# Designing a nanobody against a bacterial antibiotic biosynthesis monooxygenase

Target sequence: MSGEYVKKSYYAVIFTSTRNEEDEGYAEMAEEMEQLARQQEGFISMDTAQGPTNITVCYWTSLEAISAWKHQVRHRQAQKLGKSKWYRDYSVKVCRVEKDYSFRFEK

Starting nanobody, numbered sequentially along the chain: ELQLVESGGGLVQAGGSLTVSCAASGRGSYIDRMGWSRQAPGKERELVAGIINNAITYYADSVKGRFTISRDNAKNTLYLQMNSLKPEDTAMYYCAAGLRVYGLEFRLSDYDYWGQGTQVTVSG

Predicted starting complex, target first:
């Protein structure tokens, strides 16, 4: 179909973590944070894989949007609680997406 | 099951304005990609406008500058404000939703769910 795309670099924030054995309250906070993130300016989408190591990838239109989310007041509160209570370890990588492609199989 | 219901279509004179809206209901899944397509008699369906959350919008060249897409993410409601309408804009307008964002391109194949449509007729 015809139309003009807005072609811009976009960014991925890769959050990888493992949790302490006792993590009561984590699921509720994680759900709240996902809902809040989806309301932020510049939020594109989020992918999550859960297991012994959790990986969440959030996509954003700009580094400025990522910074605003990092400093959002309720997100900062969740970050503090994660560091003190839920996470055994975590890492964050901020990446620029250079190319993408996708395919969907019809079943 | 996700359902999309359009409203707000009607008859309007050339140069006029109209807002169509789309209510999404039926599932708890997040809807990251929404859009509007249209189909005039004897023509293929075309994607007119699209939006990814609060981040990216798309407009077909034929409507750029005249149409504005917006959404209320809290209510999963999509709007298309159509200004400076022309007889060529006469079509059935369909709301569309895609549950996942595979890339930032805007194509009809990126949408999984479609509404029944609302007719917009521009007389001139």
């Amino acid at each position: 179909m015809s139309g003009e795309y807005v072609k811009k670099s976009y960014y991925a924030v890769i959050f990888t973590s493992t949790r302490n054995e006792e993590d009561e309250g984590y699921a509720e906070m994680a759900e709240e944070m996902e809902q809040l993130a989806r309301q932020q300016e510049g939020f594109i989408s989020m992918d999550t894989a859960q297991g012994p190591t959790n990986i969440t990838v959030c996509y954003w239109t700009s580094l400025e949007a990522i910074s605003a989310w990092k400093h959002q007041v309720r997100h900062r509160q969740a970050q503090k609680l994660g560091k003190s209570k839920w996470y055994r370890d975590y890492s964050v990588k901020v990446c620029r997406v250079e190319k993408d492609y996708s395919f969907r199989f019809e079943k | 099951e996700l359902q999309l219901v359009e409203s707000g279509g009607g008859l309007v004179q050339a140069g006029g304005s109209l807002t169509v809206s789309c209510a999404a209901s039926g599932r708890g899944s997040y809807i990251d990609r929404m859009g509007w397509s249209r189909q005039a008699p004897g023509k293929e369906r075309e994607l007119v406008a699209g939006i990814i959350n609060n981040a990216i919008t798309y407009y077909a060249d034929s409507v750029k500058g005249r149409f504005t897409i917006s959404r209320d993410n809290a209510k999963n409601t999509l709007y298309l404000q159509m200004n400076s309408l022309k007889p060529e804009d006469t079509a059935m307008y369909y709301c569309a939703a895609g549950l996942r964002v595979y890339g930032l391109e805007f194509r009809l194949s990126d949408y999984d769910y479609w509404g029944q449509g609302t007719q917009v007729t521009v007389s001139g």

All structures and effects on binding described here are computed, not measured.

## Variant 1

Problem: How does the starting binder respond to Tyr30→Glu + Asp32→Leu + Tyr58→Glu, in CDR1 and CDR2?

Solution: The variant ranks lower, so the start remains the current lead. Binder Tyr30 lies against target Glu34, Gln35 and Arg38, whereas glutamate only grazes Arg38, perhaps repelled by Glu34. Leu32 touches target Arg38 and Ser45 but cannot keep aspartate's salt bridge to that arginine. Binder position 58 has no stable contact in either form, and the pose shifts.

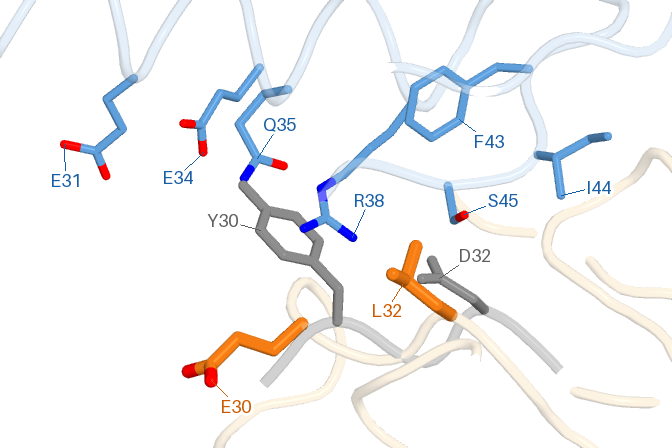
Asp32→Leu + Tyr30→Glu near target Glu34, Gln35 and Arg38, with old side chains gray, new ones orange and target residues blue. These views use one predicted model apiece and draw its polar contacts as dashes; some don't hold up in repeat predictions, and the text doesn't count them.

## Variant 2

Problem: What follows from Tyr30→Asp + Asn53→Tyr + Phe106→Val, one change in each binder CDR?

Solution: The set is predicted to impair binding severely. It removes Tyr30's ring from target Arg38 and its neighbours, along with the Asn53 amide that hydrogen-bonds to the backbone of target Ile44. The variant cannot be placed reliably, so its new contacts are unknown.

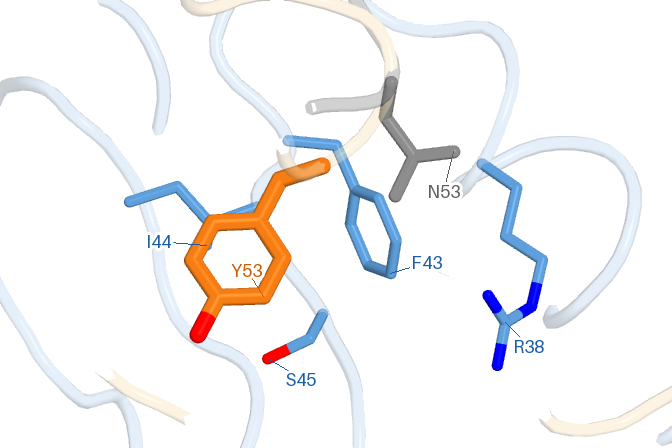
Asn53→Tyr, overlaid on the earlier pose, near target Arg38, Phe43 and Ile44.

## Variant 3

Problem: Where does a binder with Tyr30→Phe + Asp32→Leu + Tyr111→Leu rank?

Solution: It ranks lower than the current lead. Phe30 keeps an aromatic ring, and the original Tyr111 only brushes target Arg104. Losing Asp32's salt bridge to target Arg38 without compensation may matter, but the pose is too uncertain to tell.

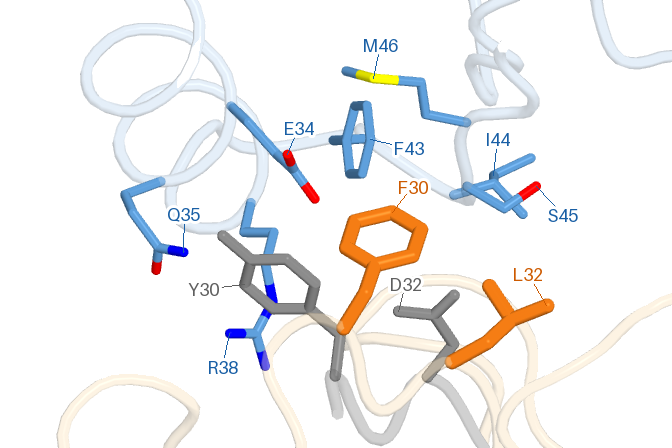
Tyr30→Phe + Asp32→Leu near target Glu34, Arg38 and Ser45.

## Variant 4

Problem: What is the effect of Asp32→Val + Gly103→Asn + Glu105→Trp, in the binder's CDR1 and CDR3?

Solution: These changes are predicted to impair binding. Two previously idle binder positions gain partners: Asn103 hydrogen-bonds to target Ser102, and Trp105 covers target Gly3, Glu4 and Tyr5. However, Val32 gives up the salt bridge to target Arg38, and Tyr30 leaves target Glu34 and Gln35. The combined result could hide a useful change among costly ones.

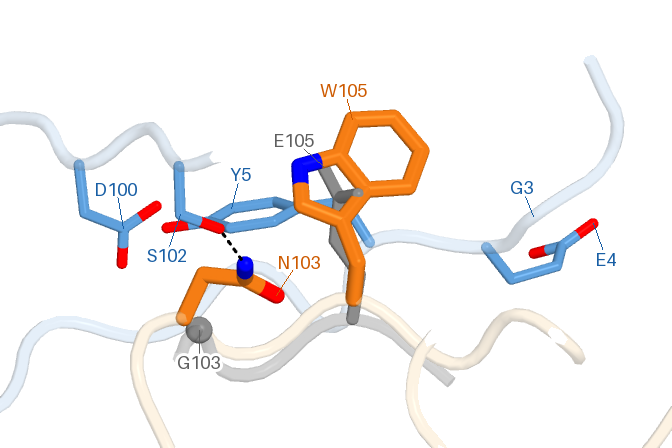
Glu105→Trp + Gly103→Asn near target Gly3, Glu4, Tyr5 and Ser102.

## Variant 5

Problem: How does the binder fare with Tyr30→Trp + Asp32→Trp in CDR1?

Solution: It ranks higher and becomes the current lead. Trp32 trades the salt bridge for contact with target Arg38, Phe43, Ile44, Ser45 and Met46, while Trp30 retains only target Arg38. Binder Asn53 now hydrogen-bonds to the target backbone at Arg38 and Phe43 instead of Ile44. The broad indole at position 32 plausibly repays the lost charge pair, though neither change is tested alone.

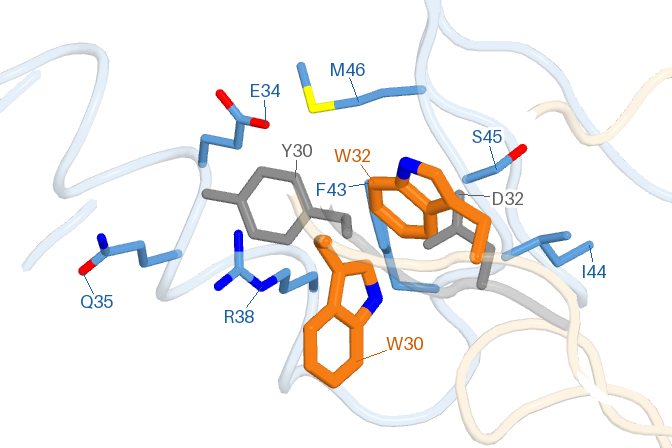
Asp32→Trp + Tyr30→Trp near target Arg38 and Phe43 through Met46.

## Variant 6

Problem: What happens when the binder takes on Trp32→Glu + Leu104→Arg + Tyr111→Glu?

Solution: The variant ranks far lower, and its placement is unreliable. It removes Trp32's broad contact surface and puts a charge in place of Leu104, which sits against target Tyr10 and Ile44. Those largely nonpolar neighbours would probably compensate poorly for stripping water from an arginine.

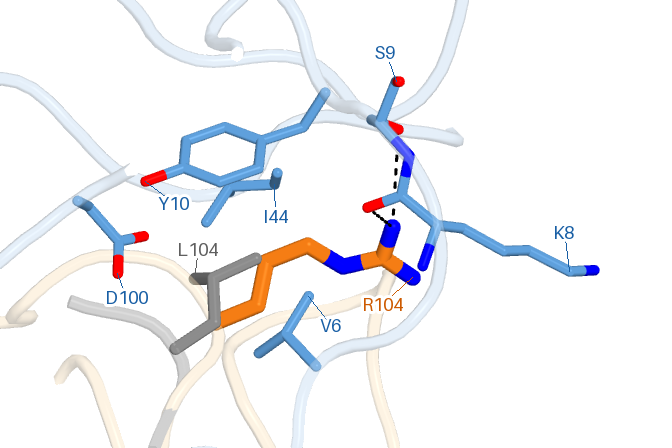
Leu104→Arg near target Val6, Lys8, Tyr10 and Ile44.

## Variant 7

Problem: How does a binder with Trp30→Tyr + Trp32→Ser + Glu105→Trp compare with the current lead?

Solution: The combination is predicted to improve binding and is carried forward as the current lead. Where Glu105 meets only target Tyr5, Trp105 spreads over target Gly3, Glu4 and Tyr5 and hydrogen-bonds to the backbone of target Asp100. Binder Ile56 gains target Val6 and Lys8, and Leu104 exchanges target Ile44 for Tyr5.

Tyr30 keeps target Arg38, but the small Ser32 has no lasting contact. The gains near the target's N-terminus seem to outweigh that loss, perhaps because indole offers a flat face and a hydrogen-bond donor without adding negative charge near acidic residues.

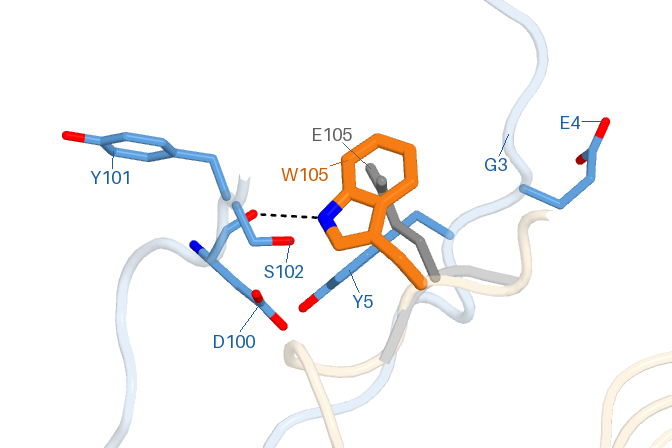
Glu105→Trp near target Gly3, Glu4, Tyr5 and Asp100.

## Variant 8

Problem: What do Ile52→Val + Leu104→Lys + Phe106→Leu do to the binder?

Solution: They are predicted to impair binding greatly. In the current lead, Ile52 touches target Ile44, Leu104 lies against target Tyr5 and Tyr10, and Phe106 meets target Val6. Trimming two hydrophobic side chains and charging the third may undo this fit, though no dependable pose shows how.

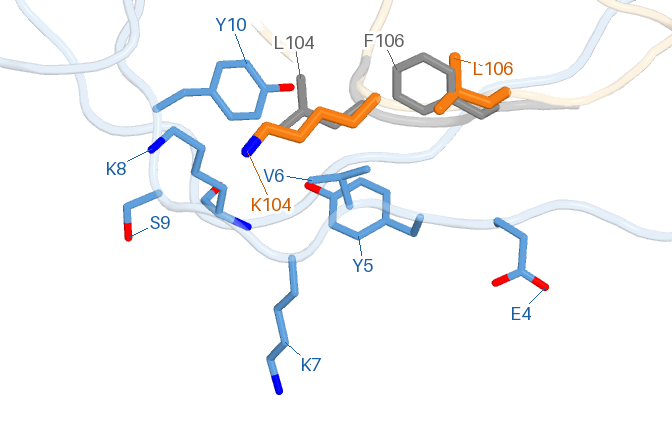
Leu104→Lys + Phe106→Leu, overlaid on the earlier pose, near target Tyr5, Val6 and Tyr10.

## Variant 9

Problem: Where do the binder changes Arg33→Glu + Asn53→Gly + Ala55→His leave the design?

Solution: It ranks much lower. Gly53 has no side chain to bond with the backbone of target Arg38 and Phe43. His55 reaches target Glu41 and the Gly42 backbone, but binder positions 52, 53 and 55 all lose target Ile44, which likely costs more. Binder position 33 has no stable contact before or after.

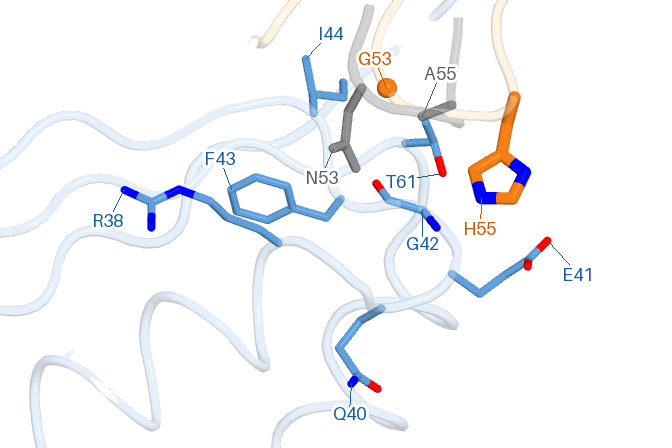
Ala55→His + Asn53→Gly near target Arg38, Glu41, Gly42 and Ile44.

## Variant 10

Problem: What is expected from Tyr102→Asn + Phe106→Ser + Asp112→Ser in the binder's CDR3?

Solution: Binding is predicted to be sharply impaired. Target Arg104 loses both the ring of binder Tyr102 and its salt-bridge partner, binder Asp112, while target Val6 loses binder Phe106's ring. Small, neutral polar groups probably replace neither surface nor charge, but the new arrangement is unresolved.

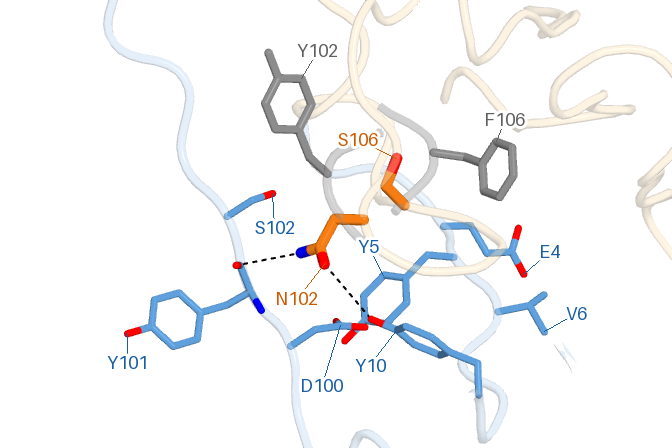
Tyr102→Asn + Phe106→Ser near target Glu4, Val6 and Ser102.

## Variant 11

Problem: How does the binder rank with Arg100→Asn + Leu104→Phe + Asp112→Gly?

Solution: It ranks far below the current lead. Phe104 keeps target Tyr5 and Tyr10 and extends against Val6, Lys8 and Ile44. Yet the salt bridges from binder Arg100 to target Asp47 and from binder Asp112 to target Arg104 disappear. Binder Asp110 picks up target Arg104, but this and the wider hydrophobic contact apparently fail to compensate.

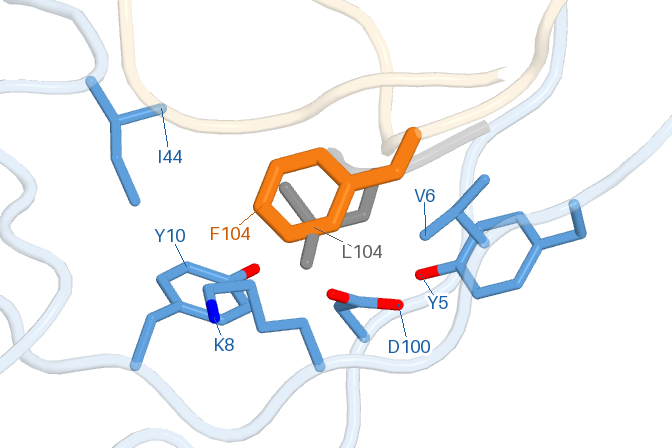
Leu104→Phe near target Tyr5, Val6, Lys8, Tyr10 and Ile44.

## Variant 12

Problem: What comes of Ile56→Phe + Phe106→Asn, in the binder's CDR2 and CDR3?

Solution: The pair is predicted to impair binding heavily. Both original residues touch target Val6, and Ile56 also meets target Lys8 and Ile44. A rigid ring may crowd that site while asparagine withdraws nonpolar cover, although the model gives no trustworthy placement to check this.

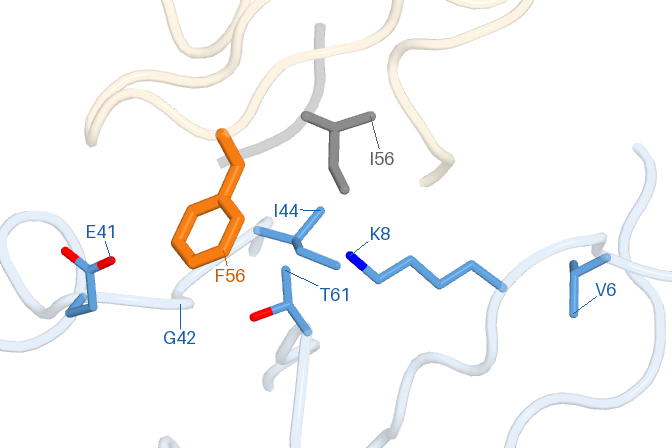
Ile56→Phe near target Val6, Lys8 and Ile44.

## Variant 13

Problem: How does the binder respond to Leu104→Pro + Trp105→Pro + Asp112→Glu?

Solution: The variant ranks far lower, with no reliable pose. Leu104's backbone hydrogen-bonds to target Val6 and Asp100, and Trp105 covers target Gly3 through Tyr5. Proline lacks a backbone NH and restricts the chain's shape, so two in succession probably disrupt this pairing. Binder Glu112 at least preserves the charge.

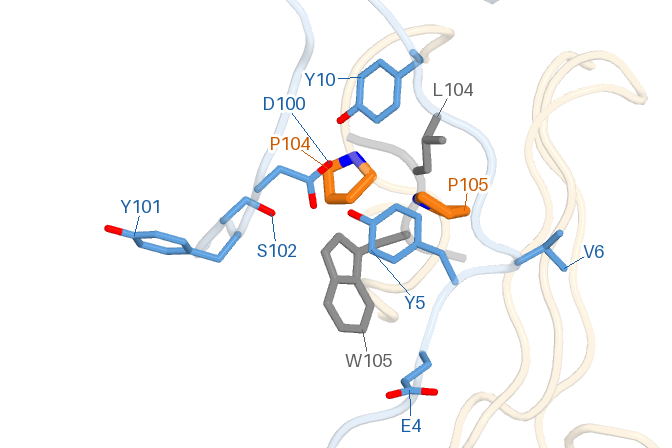
Leu104→Pro + Trp105→Pro near target Tyr5, Val6, Tyr10 and Asp100.

## Variant 14

Problem: What results from the binder changes Asn53→Gly + Gly103→Asn + Trp105→Arg?

Solution: Together they are predicted to impair binding severely. Arg105 retains only target Gly3 from tryptophan's footprint, Gly53 loses the bonds to target Arg38 and Phe43, and Asn103 merely skims target Ser102. The pose shifts, and binder Ile52 and Ala55 leave target Ile44, suggesting that both CDR2 and CDR3 are unsettled.

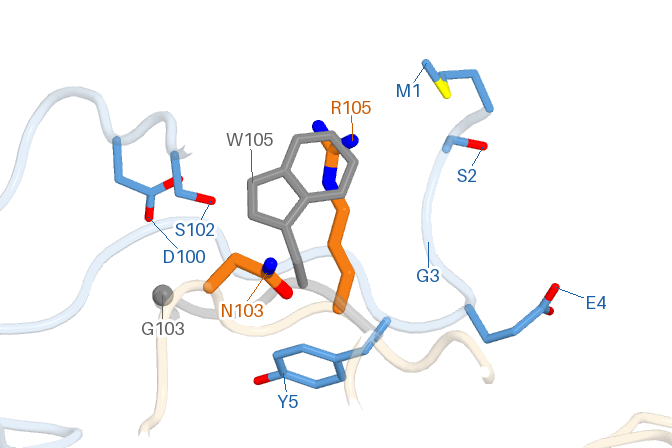
Trp105→Arg + Gly103→Asn near target Gly3, Tyr5, Asp100 and Ser102.

## Variant 15

Problem: Where does a binder with Gly103→Asn + Ser109→Glu in CDR3 stand?

Solution: It ranks much lower. Asn103 adds a hydrogen bond to target Ser102, and Glu109 keeps serine's backbone bond to target Arg104. However, binder Leu104 loses its backbone pairing with target Val6, and Ile56 loses target Lys8. Glycine, despite scant contact, may permit a loop shape that asparagine disturbs, though the added charge could also contribute.

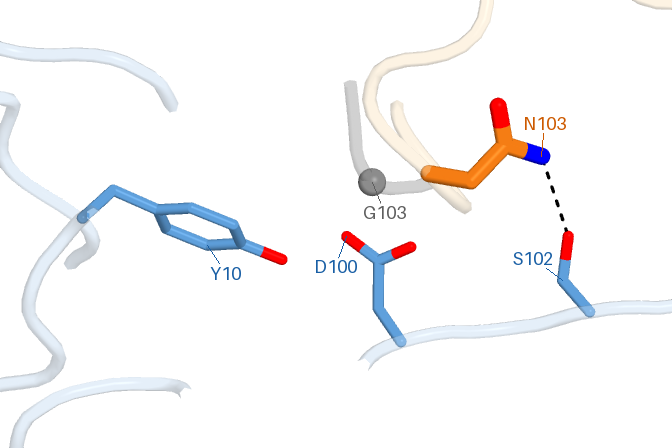
Gly103→Asn near target Tyr10, Asp100 and Ser102.

## Variant 16

Problem: What is the effect of Ile56→Trp + Gly103→Phe on the binder?

Solution: A large impairment of binding is predicted. Ile56 already fits against target Val6, Lys8 and Ile44, and Gly103 lies close to target Tyr10 and Asp100. There may be too little room for large rings, but the uncertain pose leaves this an inference.

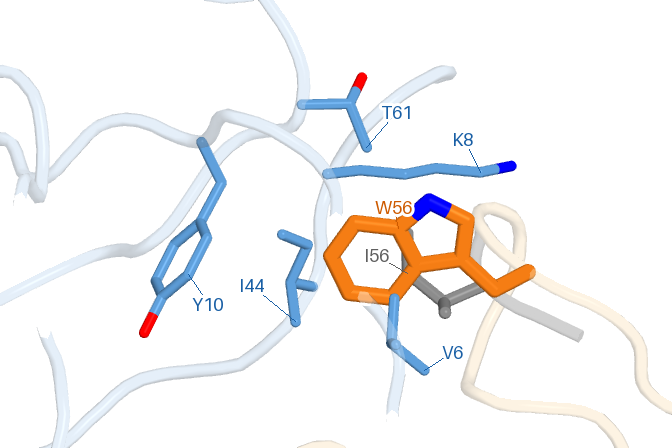
Ile56→Trp near target Val6, Lys8, Tyr10 and Ile44.

## Variant 17

Problem: How does the binder fare with Asn53→His + Asp110→Glu?

Solution: It ranks lower, and the current lead stands. His53 keeps the hydrogen bond to the backbone of target Arg38 but loses the one to Phe43, and binder Ile52 leaves target Ile44. Glu110 gains a backbone bond to target Arg104. Asparagine's compact amide may match the target backbone better than a histidine ring does.

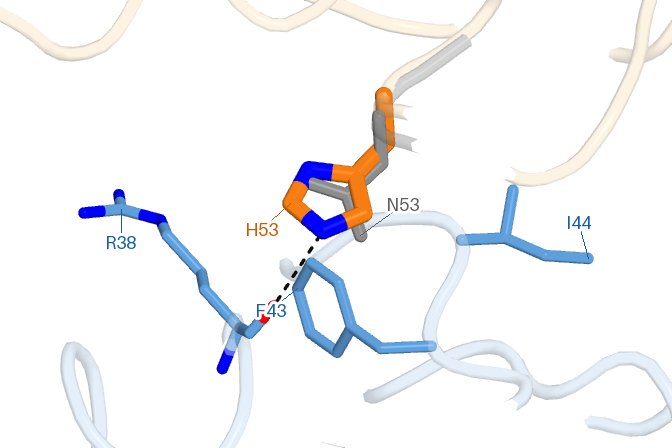
Asn53→His near target Arg38, Phe43 and Ile44.

## The resulting design

Variant 7 is the best overall and ranks far higher than the start, from which it differs by Asp32→Ser + Glu105→Trp. Its interface is predicted with moderate confidence.

Final sequence: ELQLVESGGGLVQAGGSLTVSCAASGRGSYISRMGWSRQAPGKERELVAGIINNAITYYADSVKGRFTISRDNAKNTLYLQMNSLKPEDTAMYYCAAGLRVYGLWFRLSDYDYWGQGTQVTVSG

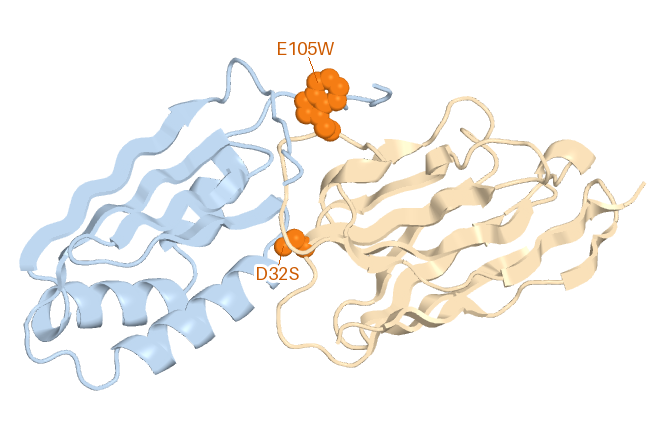
The final complex, with the target pale blue, the binder pale orange, and the changed Ser32 and Trp105 side chains as orange spheres.

## What this target wants from a binder

The predictions favor a hydrophobic CDR3 stretch along the target's N-terminal loop. Binder Leu104, Trp105 and Phe106 cover target Gly3 through Val6 and Tyr10, supported by backbone hydrogen bonds and probably by a flexible Gly103. Charge pairs accompany them: binder Arg100 with target Asp47, and binder Asp112 with target Arg104, which also meets the ring of binder Tyr102.

Around target Ile44, they favor the binder's aliphatic Ile52, Ala55 and Ile56, with an amide at position 53 to bond to the target backbone. In CDR1, they favor an aromatic residue at 30 against target Arg38, while the salt bridge from 32 appears dispensable when other contacts compensate.

Because every variant combines changes, individual preferences remain inferences. The predictions argue against charge or proline at binder position 104, arginine or proline at 105, a side chain at 103, large rings at 56, replacing Asn53 or Phe106, and removing the CDR3 salt bridges.